# Side-chain changes in a nanobody designed against ArdA

The target is the antirestriction protein ArdA from Leuconostoc, possibly a single domain of it.

Target sequence: MIKFSEIKIFVGAVNVPSLGQWFTLPVSPNRVTQVLTEKGAIGSGTGNEEIIISDYEAPFKIDPYESIVKLNNMVESAKRAVENGVDEQTLADLYSHG

Starting nanobody, numbered sequentially along the chain: QVQLQESGGGLVQPGGSLRLSCIASGRTSDNYNLGWFRQVPGKERTFVSGILRKGGGTYYVNSVKGRFTISRDRAKNTVYLQMNSLKPEDTAVYYCAAWRLGEPYNYWGQGTQVTVSS

Predicted starting complex, target first:
Amino acid sequence: MIKFSEIKIFVGAVNVPSLGQWFTLPVSPNRVTQVLTEKGAIGSGTGNEEIIISDYEAPFKIDPYESIVKLNNMVESAKRAVENGVDEQTLADLYSHG
Amino acid sequence: QVQLQESGGGLVQPGGSLRLSCIASGRTSDNYNLGWFRQVPGKERTFVSGILRKGGGTYYVNSVKGRFTISRDRAKNTVYLQMNSLKPEDTAVYYCAAWRLGEPYNYWGQGTQVTVSS
Repeated sequence: MIKFSEIKIFVGAVNVPSLGQWFTLPVSPNRVTQVLTEKGAIGSGTGNEEIIISDYEAPFKIDPYESIVKLNNMVESAKRAVENGVDEQTLADLYSHG
Repeated sequence: QVQLQESGGGLVQPGGSLRLSCIASGRTSDNYNLGWFRQVPGKERTFVSGILRKGGGTYYVNSVKGRFTISRDRAKNTVYLQMNSLKPEDTAVYYCAAWRLGEPYNYWGQGTQVTVSS
């Protein structure tokens, strides 16, 4: 099982889904935008466009449209729960269902 | 190698519907994201919709959200694009595609023509 401290997402441009980068959570949404702009995946002159999460390493499913802010909050809450003795598999099951 | 074969294109009136199908040959479709691109003559091929290998999440370009639905039948190695509320601007050759991270090339089908016209 992937630990909540090791969650990574691949964020790419909608029009060129393979053009993007892996980020370990938590990550600032501004940092993600900056990196993708520097890669030429989004921004002026690109004809572009939205970003999506096109791949991930996580103990639960992540929607392509999921909010990075929401994911950051989930990761931080999960870390605190594990520190307080909650089993990681139980957390993973909870996030997968609900 | 991935081989892709589209079908289901045709002529339809504005507001109508079509369902495109794409059969992926071999077992490599499980390792690839699958989706649809479209091309209008004189322009570059543009993304329409995809379905991710990880988790099966679906996504769409803004101009088709709410009108098009992508789905996959893993048992048949087939991906579908249900196209509703079609507009003349949807007229294009639609290509099935397979891609994955770390590979610079997409695999393409032969294309199927969709024409939305009165």

All structures here are computational predictions, and every outcome is calculated from the modelled interface rather than measured.

## 1. Tyr59Arg

Replacing Tyr59 in the binder's CDR2 with arginine sharply decreases predicted affinity. The tyrosine lies against target Pro17, Ile52 and Tyr65, whereas the mutant cannot be placed reliably on ArdA. A flexible, charged chain probably suits this largely nonpolar patch less well than an aromatic ring. The starting design remains the incumbent.

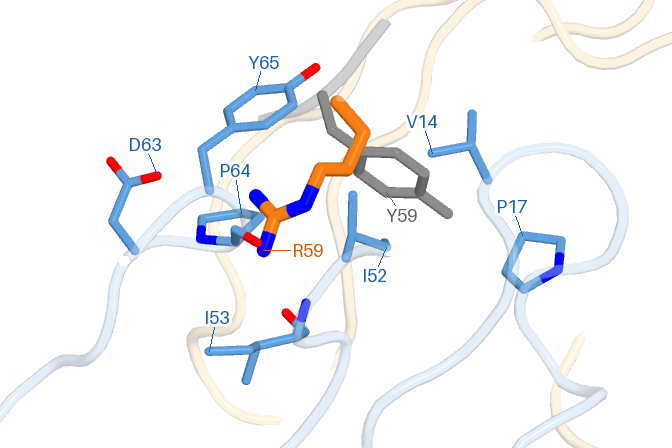
Tyr59Arg overlaid on the earlier pose near target Pro17, Ile52 and Tyr65, with the old side chain gray, the new one orange and target residues blue. Dashes in these pictures mark polar contacts in a single prediction; a bond that most other predictions lack is treated as absent in the text.

## 2. Leu101Pro

The CDR3 change Leu101Pro leaves predicted affinity essentially unchanged. Proline keeps leucine's packing against target Phe10 and Asp55 but loses Ser18. Elsewhere, binder Asn33 hydrogen-bonds to the backbone of target Ser54, binder Arg53 forms a salt bridge with Glu57, and the binder's Gly55 backbone bonds to Lys61. These gains may offset the lost packing, but the change is not kept.

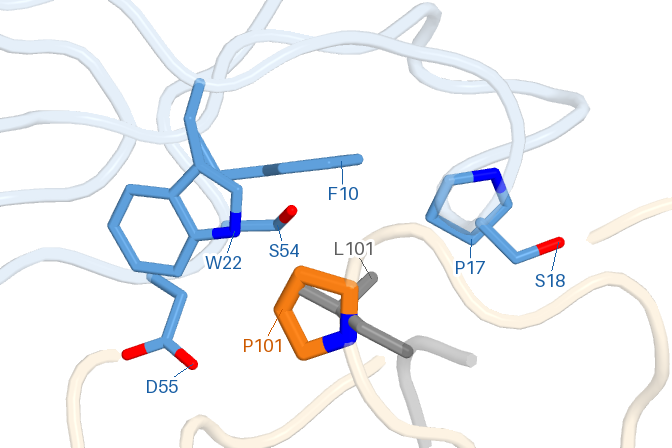
Leu101Pro beside target Phe10, Ser18 and Asp55.

## 3. Leu52Thr

With threonine in place of CDR2 Leu52, the mutant ranks far worse than the incumbent. Leucine rests on target Ser54 and Pro64, and the mutant has no dependable binding pose. Threonine is shorter and more polar, so it plausibly leaves that space underfilled. Leucine stays.

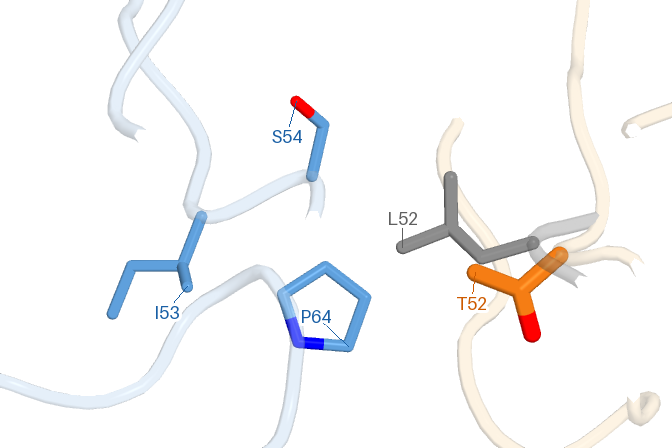
Leu52Thr overlaid on the earlier pose, near target Ile53, Ser54 and Pro64.

## 4. Gly55Ser

Predicted affinity decreases steeply with Gly55Ser, also in CDR2. The binder's glycine only grazes target Tyr56 and Lys61, yet with serine the docking becomes uncertain. So little contact cannot explain the loss; the loop may rely on backbone angles that glycine adopts most easily. The change is discarded.

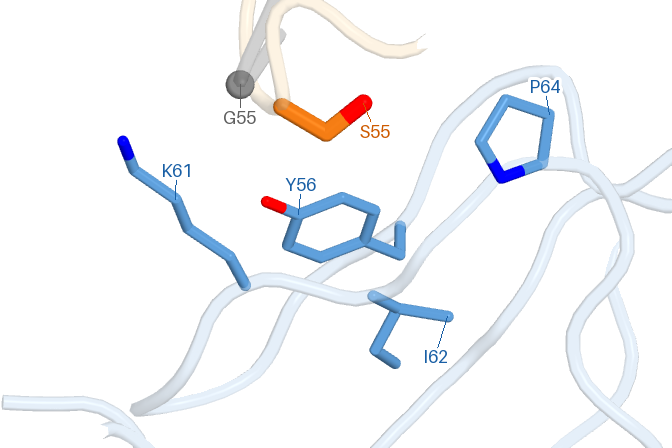
Gly55Ser near target Tyr56, Lys61 and Pro64.

## 5. Gly57Arg

The Gly57Arg mutant ranks much worse and is set aside. This CDR2 glycine makes only glancing contact with target Pro64, and arginine yields no trustworthy complex. A side chain here may crowd the target or distort the binder's loop.

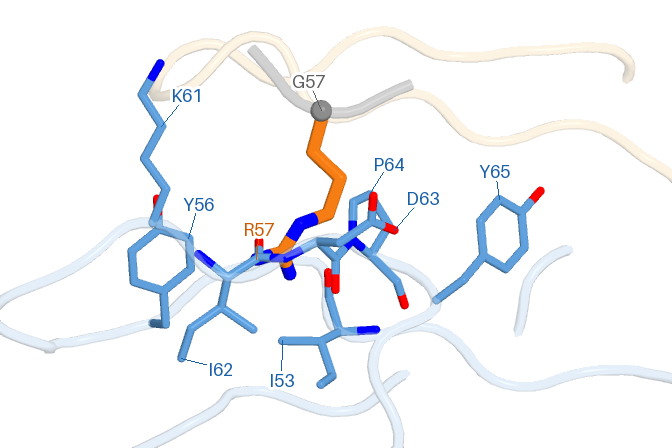
Gly57Arg overlaid on the earlier pose, near target Lys61, Asp63 and Pro64.

## 6. Gly55Ala

Alanine at binder position 55 brings a large decrease in predicted affinity. Glycine's light contact with target Tyr56 and Lys61 again gives way to an uncertain pose. Because alanine adds only a methyl group, serine's hydroxyl is unlikely to explain the earlier loss, and the absence of glycine is the likelier cause. The incumbent stands.

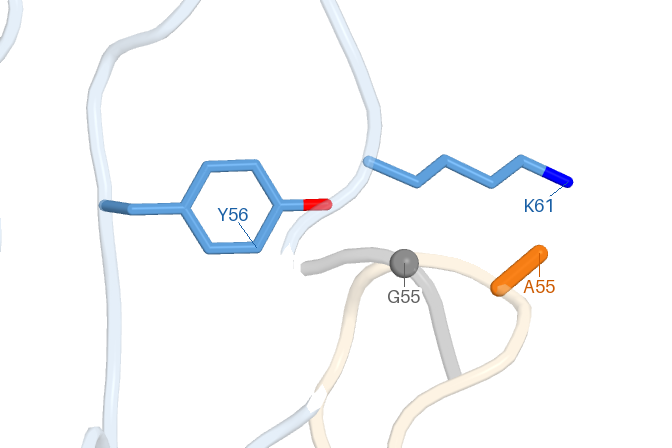
Gly55Ala beside target Tyr56 and Lys61.

## 7. Ser29Phe

Changing CDR1 Ser29 to phenylalanine makes the design rank far worse. Serine has no consistent contact with ArdA, yet the mutant lacks a credible pose. The contacts offer no explanation, although an indirect effect on loop shape is possible. Serine is retained.

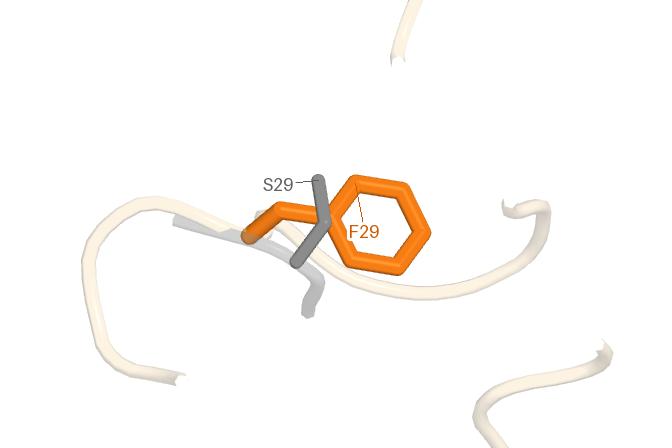
Ser29Phe overlaid on the earlier pose, with no target residue near enough to be drawn.

## 8. Gly55Trp

For Gly55Trp, predicted affinity decreases greatly. A large ring could in principle extend the binder's marginal contact with target Tyr56 and Lys61, but no well-defined complex emerges. Small and large replacements fare alike, which suggests a backbone preference more than a size limit. The change is dropped.

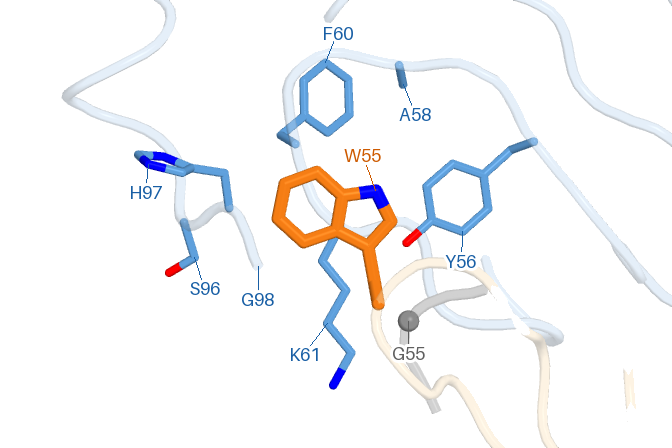
Gly55Trp near target Tyr56, Phe60, Lys61 and His97.

## 9. Tyr59Gln

Glutamine at binder position 59 ranks well below the incumbent, a far worse result that leaves tyrosine in place. The ring's packing on target Pro17, Ile52 and Tyr65 is replaced by an unreliable pose. As glutamine is neutral, arginine's charge is probably not the whole problem in mutant 1: both lack the broad aromatic face.

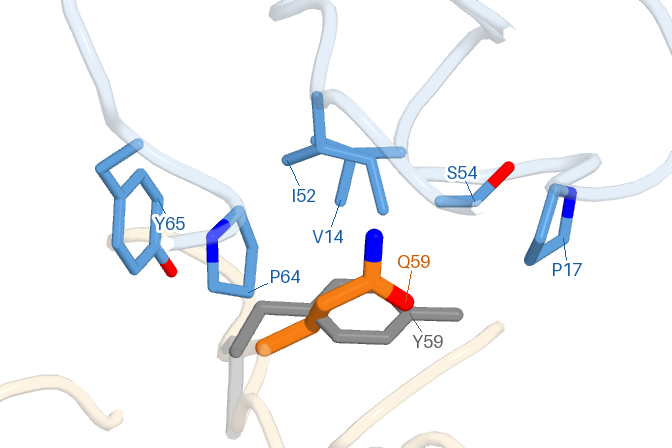
Tyr59Gln overlaid on the earlier pose, near target Pro17, Ile52 and Tyr65.

## 10. Leu52Asn

A large decrease in predicted affinity follows Leu52Asn. The binder's leucine fits against target Ser54 and Pro64, while the asparagine mutant has no settled position. Asparagine resembles leucine in shape but ends in a polar amide, so, taken with threonine, it suggests a need for nonpolar bulk. The incumbent is unchanged.

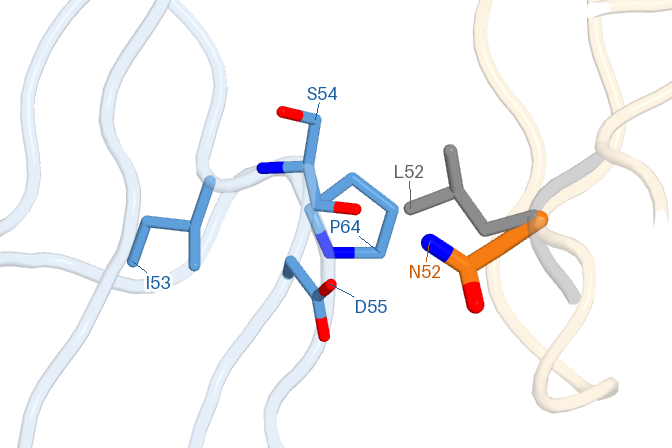
Leu52Asn overlaid on the earlier pose, near target Ser54, Asp55 and Pro64.

## 11. Gly57Ile

Isoleucine in place of binder Gly57 ranks far worse and is not adopted. A hydrophobic side chain might seem a natural partner for target Pro64, which glycine just brushes, but the modelled docking is doubtful. Lack of room or loop strain would account for both isoleucine and arginine.

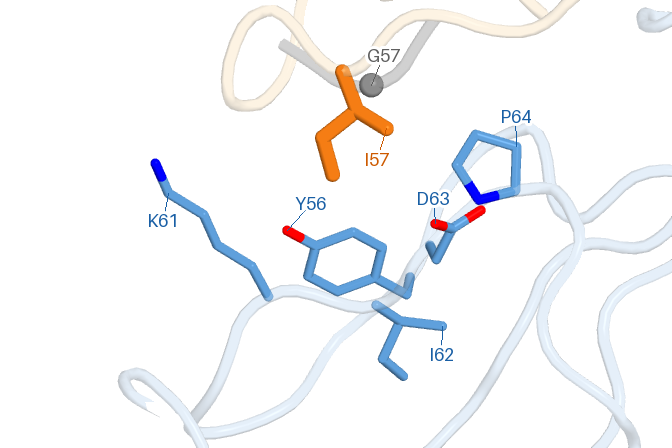
Gly57Ile near target Lys61, Ile62, Asp63 and Pro64.

## 12. Gly57Asn

Gly57Asn decreases predicted affinity severely. The binder's slight contact with target Pro64 is again exchanged for an ill-defined pose, even though asparagine often tolerates glycine-like backbone angles. Charged, nonpolar and polar replacements all fare poorly, so the position probably benefits from having no side chain. Glycine is kept.

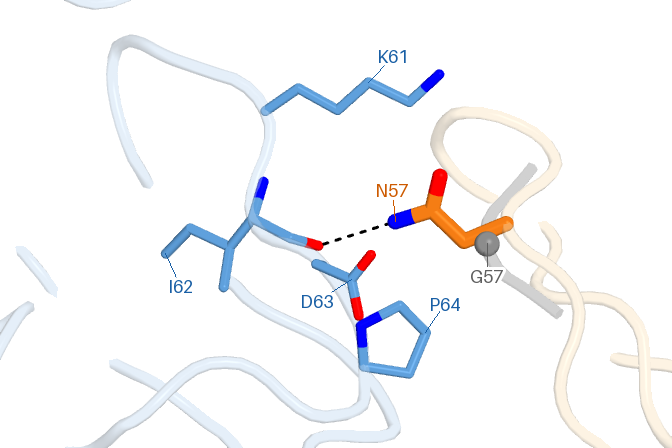
Gly57Asn beside target Lys61, Asp63 and Pro64.

## 13. Trp99Ile

Predicted affinity increases with the CDR3 change Trp99Ile, and this mutant becomes the incumbent. Tryptophan packs against target Pro17, whereas isoleucine meets both Pro17 and Ser18. The smaller side chain may sit more comfortably against this target loop.

Binder Asn33, Arg53 and Gly55 also gain polar contacts with target Ser54, Glu57 and Lys61, respectively. The same contacts appear with Leu101Pro without a net benefit, so they may not be what drives the improvement.

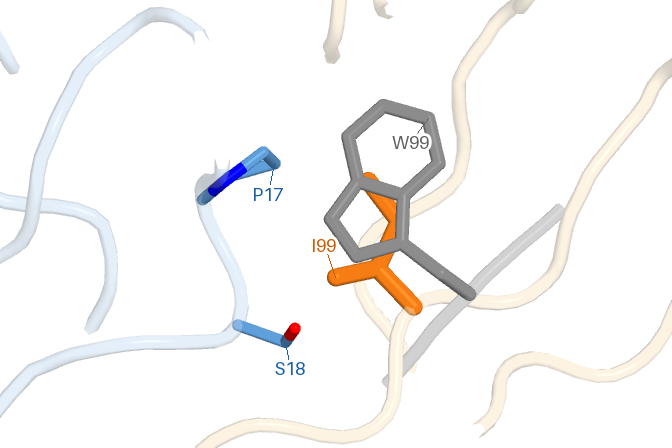
Trp99Ile beside target Pro17 and Ser18.

## 14. Lys54Tyr

Adding Lys54Tyr in CDR2 makes the design rank better than the Trp99Ile incumbent. Lysine packs on target Tyr56, hydrogen-bonds to its backbone and forms a salt bridge with Glu57. Tyrosine gives up those polar side-chain contacts but packs on both residues and hydrogen-bonds to Glu57. The bond from the binder's own backbone to Tyr56 persists. Broader packing appears to outweigh the lost charge, which binder Arg53 still supplies to Glu57.

Nearby, binder Asn33 switches its hydrogen bond from target Ser54 to Asp55, the Arg53 backbone bonds to target Tyr56, and binder Tyr59 reaches Ser54. Binder Phe47 loses its packing on Asn15, and Gly55 loses its bond to Lys61. The new incumbent carries both Trp99Ile and Lys54Tyr.

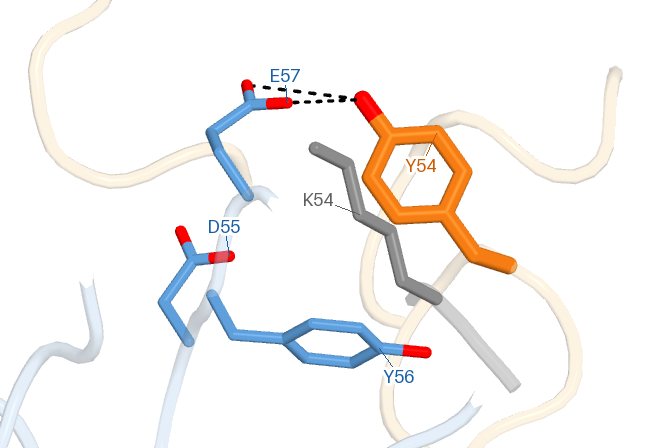
Lys54Tyr beside target Asp55, Tyr56 and Glu57.

## 15. Tyr59Trp

The Tyr59Trp mutant ranks worse than the incumbent, though it keeps a defined pose. Like tyrosine, tryptophan packs on target Pro17, Ile52, Ser54, Pro64 and Tyr65. However, the binder's Arg53 backbone loses its hydrogen bond to target Tyr56, and framework Asn62 loses its bonds to target Asn15 and Glu50. The larger ring seems to satisfy the patch while displacing its neighbors, and tyrosine is retained.

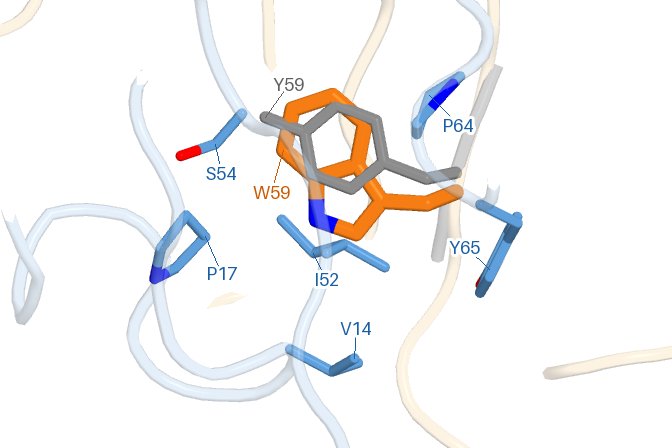
Tyr59Trp among target Pro17, Ile52, Ser54, Pro64 and Tyr65.

## 16. Gly55Lys

With Gly55Lys, predicted affinity decreases, and the incumbent holds. Lysine, like glycine, makes scant contact with target Lys61. Binder Asn33 and Arg53 gain hydrogen bonds to the backbones of target Ser54 and Tyr56, and binder Arg100 forms a salt bridge with Asp55. Against this, binder Tyr54 loses its bond to Glu57, and the Tyr60 backbone loses its bond to Tyr65.

These shifts fit a loop that prefers glycine. The penalty is milder than for serine, alanine or tryptophan, but those are tested in the starting design, so the difference cannot be assigned to lysine alone.

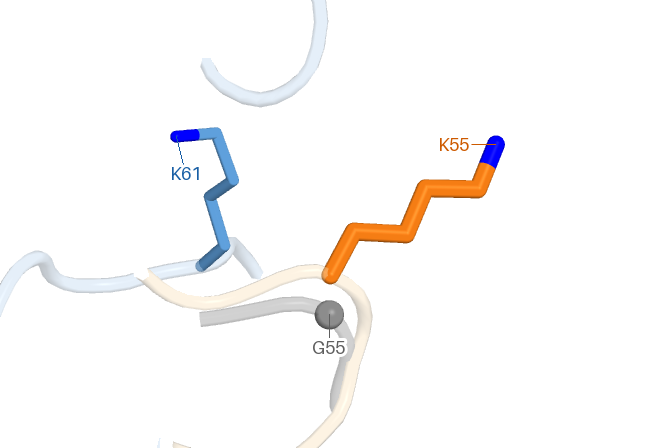
Gly55Lys beside target Lys61.

## The resulting design and what the predictions favor

The best design is mutant 14, which combines Lys54Tyr with Trp99Ile. It ranks far better than the start, and its interface is predicted with confidence.

Final sequence: QVQLQESGGGLVQPGGSLRLSCIASGRTSDNYNLGWFRQVPGKERTFVSGILRYGGGTYYVNSVKGRFTISRDRAKNTVYLQMNSLKPEDTAVYYCAAIRLGEPYNYWGQGTQVTVSS

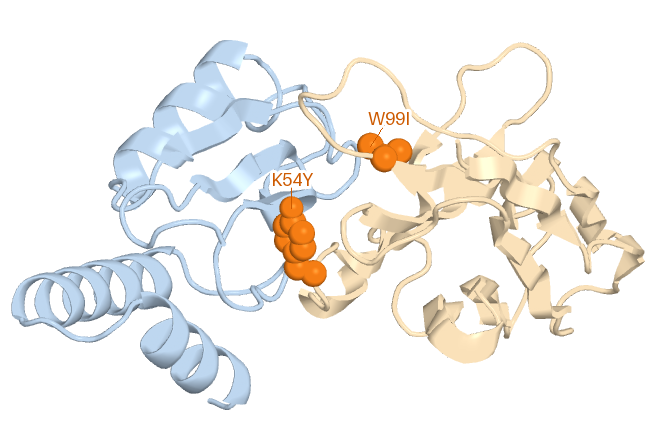
The whole final complex, with the target pale blue, the binder pale orange and the changed side chains, Tyr54 and Ile99, as orange spheres.

The predictions favor an interface carried mainly by CDR2. Position 59 suits a tyrosine-sized aromatic ring spanning target Pro17, Ile52, Pro64 and Tyr65, and position 52 suits a nonpolar leucine against target Ile53, Ser54, Tyr56 and Pro64. Along the acidic target strand, binder Arg53 pairs with Asp55 and Glu57, while position 54 does better with tyrosine's packing and hydrogen bonding than with another positive charge.

In CDR3, isoleucine is preferred to tryptophan at 99, although it is not among the final model's main contacts. Position 101, facing target Phe10 and Asp55, accepts leucine or proline. Binder Asn33 and framework Phe47, Tyr60, Val61, Asn62 and Lys65 add supporting contacts whose side-chain needs remain untested.

The predictions argue against small polar residues at 52, against flexible polar chains or a larger ring at 59, and against phenylalanine at 29. They also favor keeping glycine at 55 and 57, where direct contact is minimal but every replacement tried ranks worse.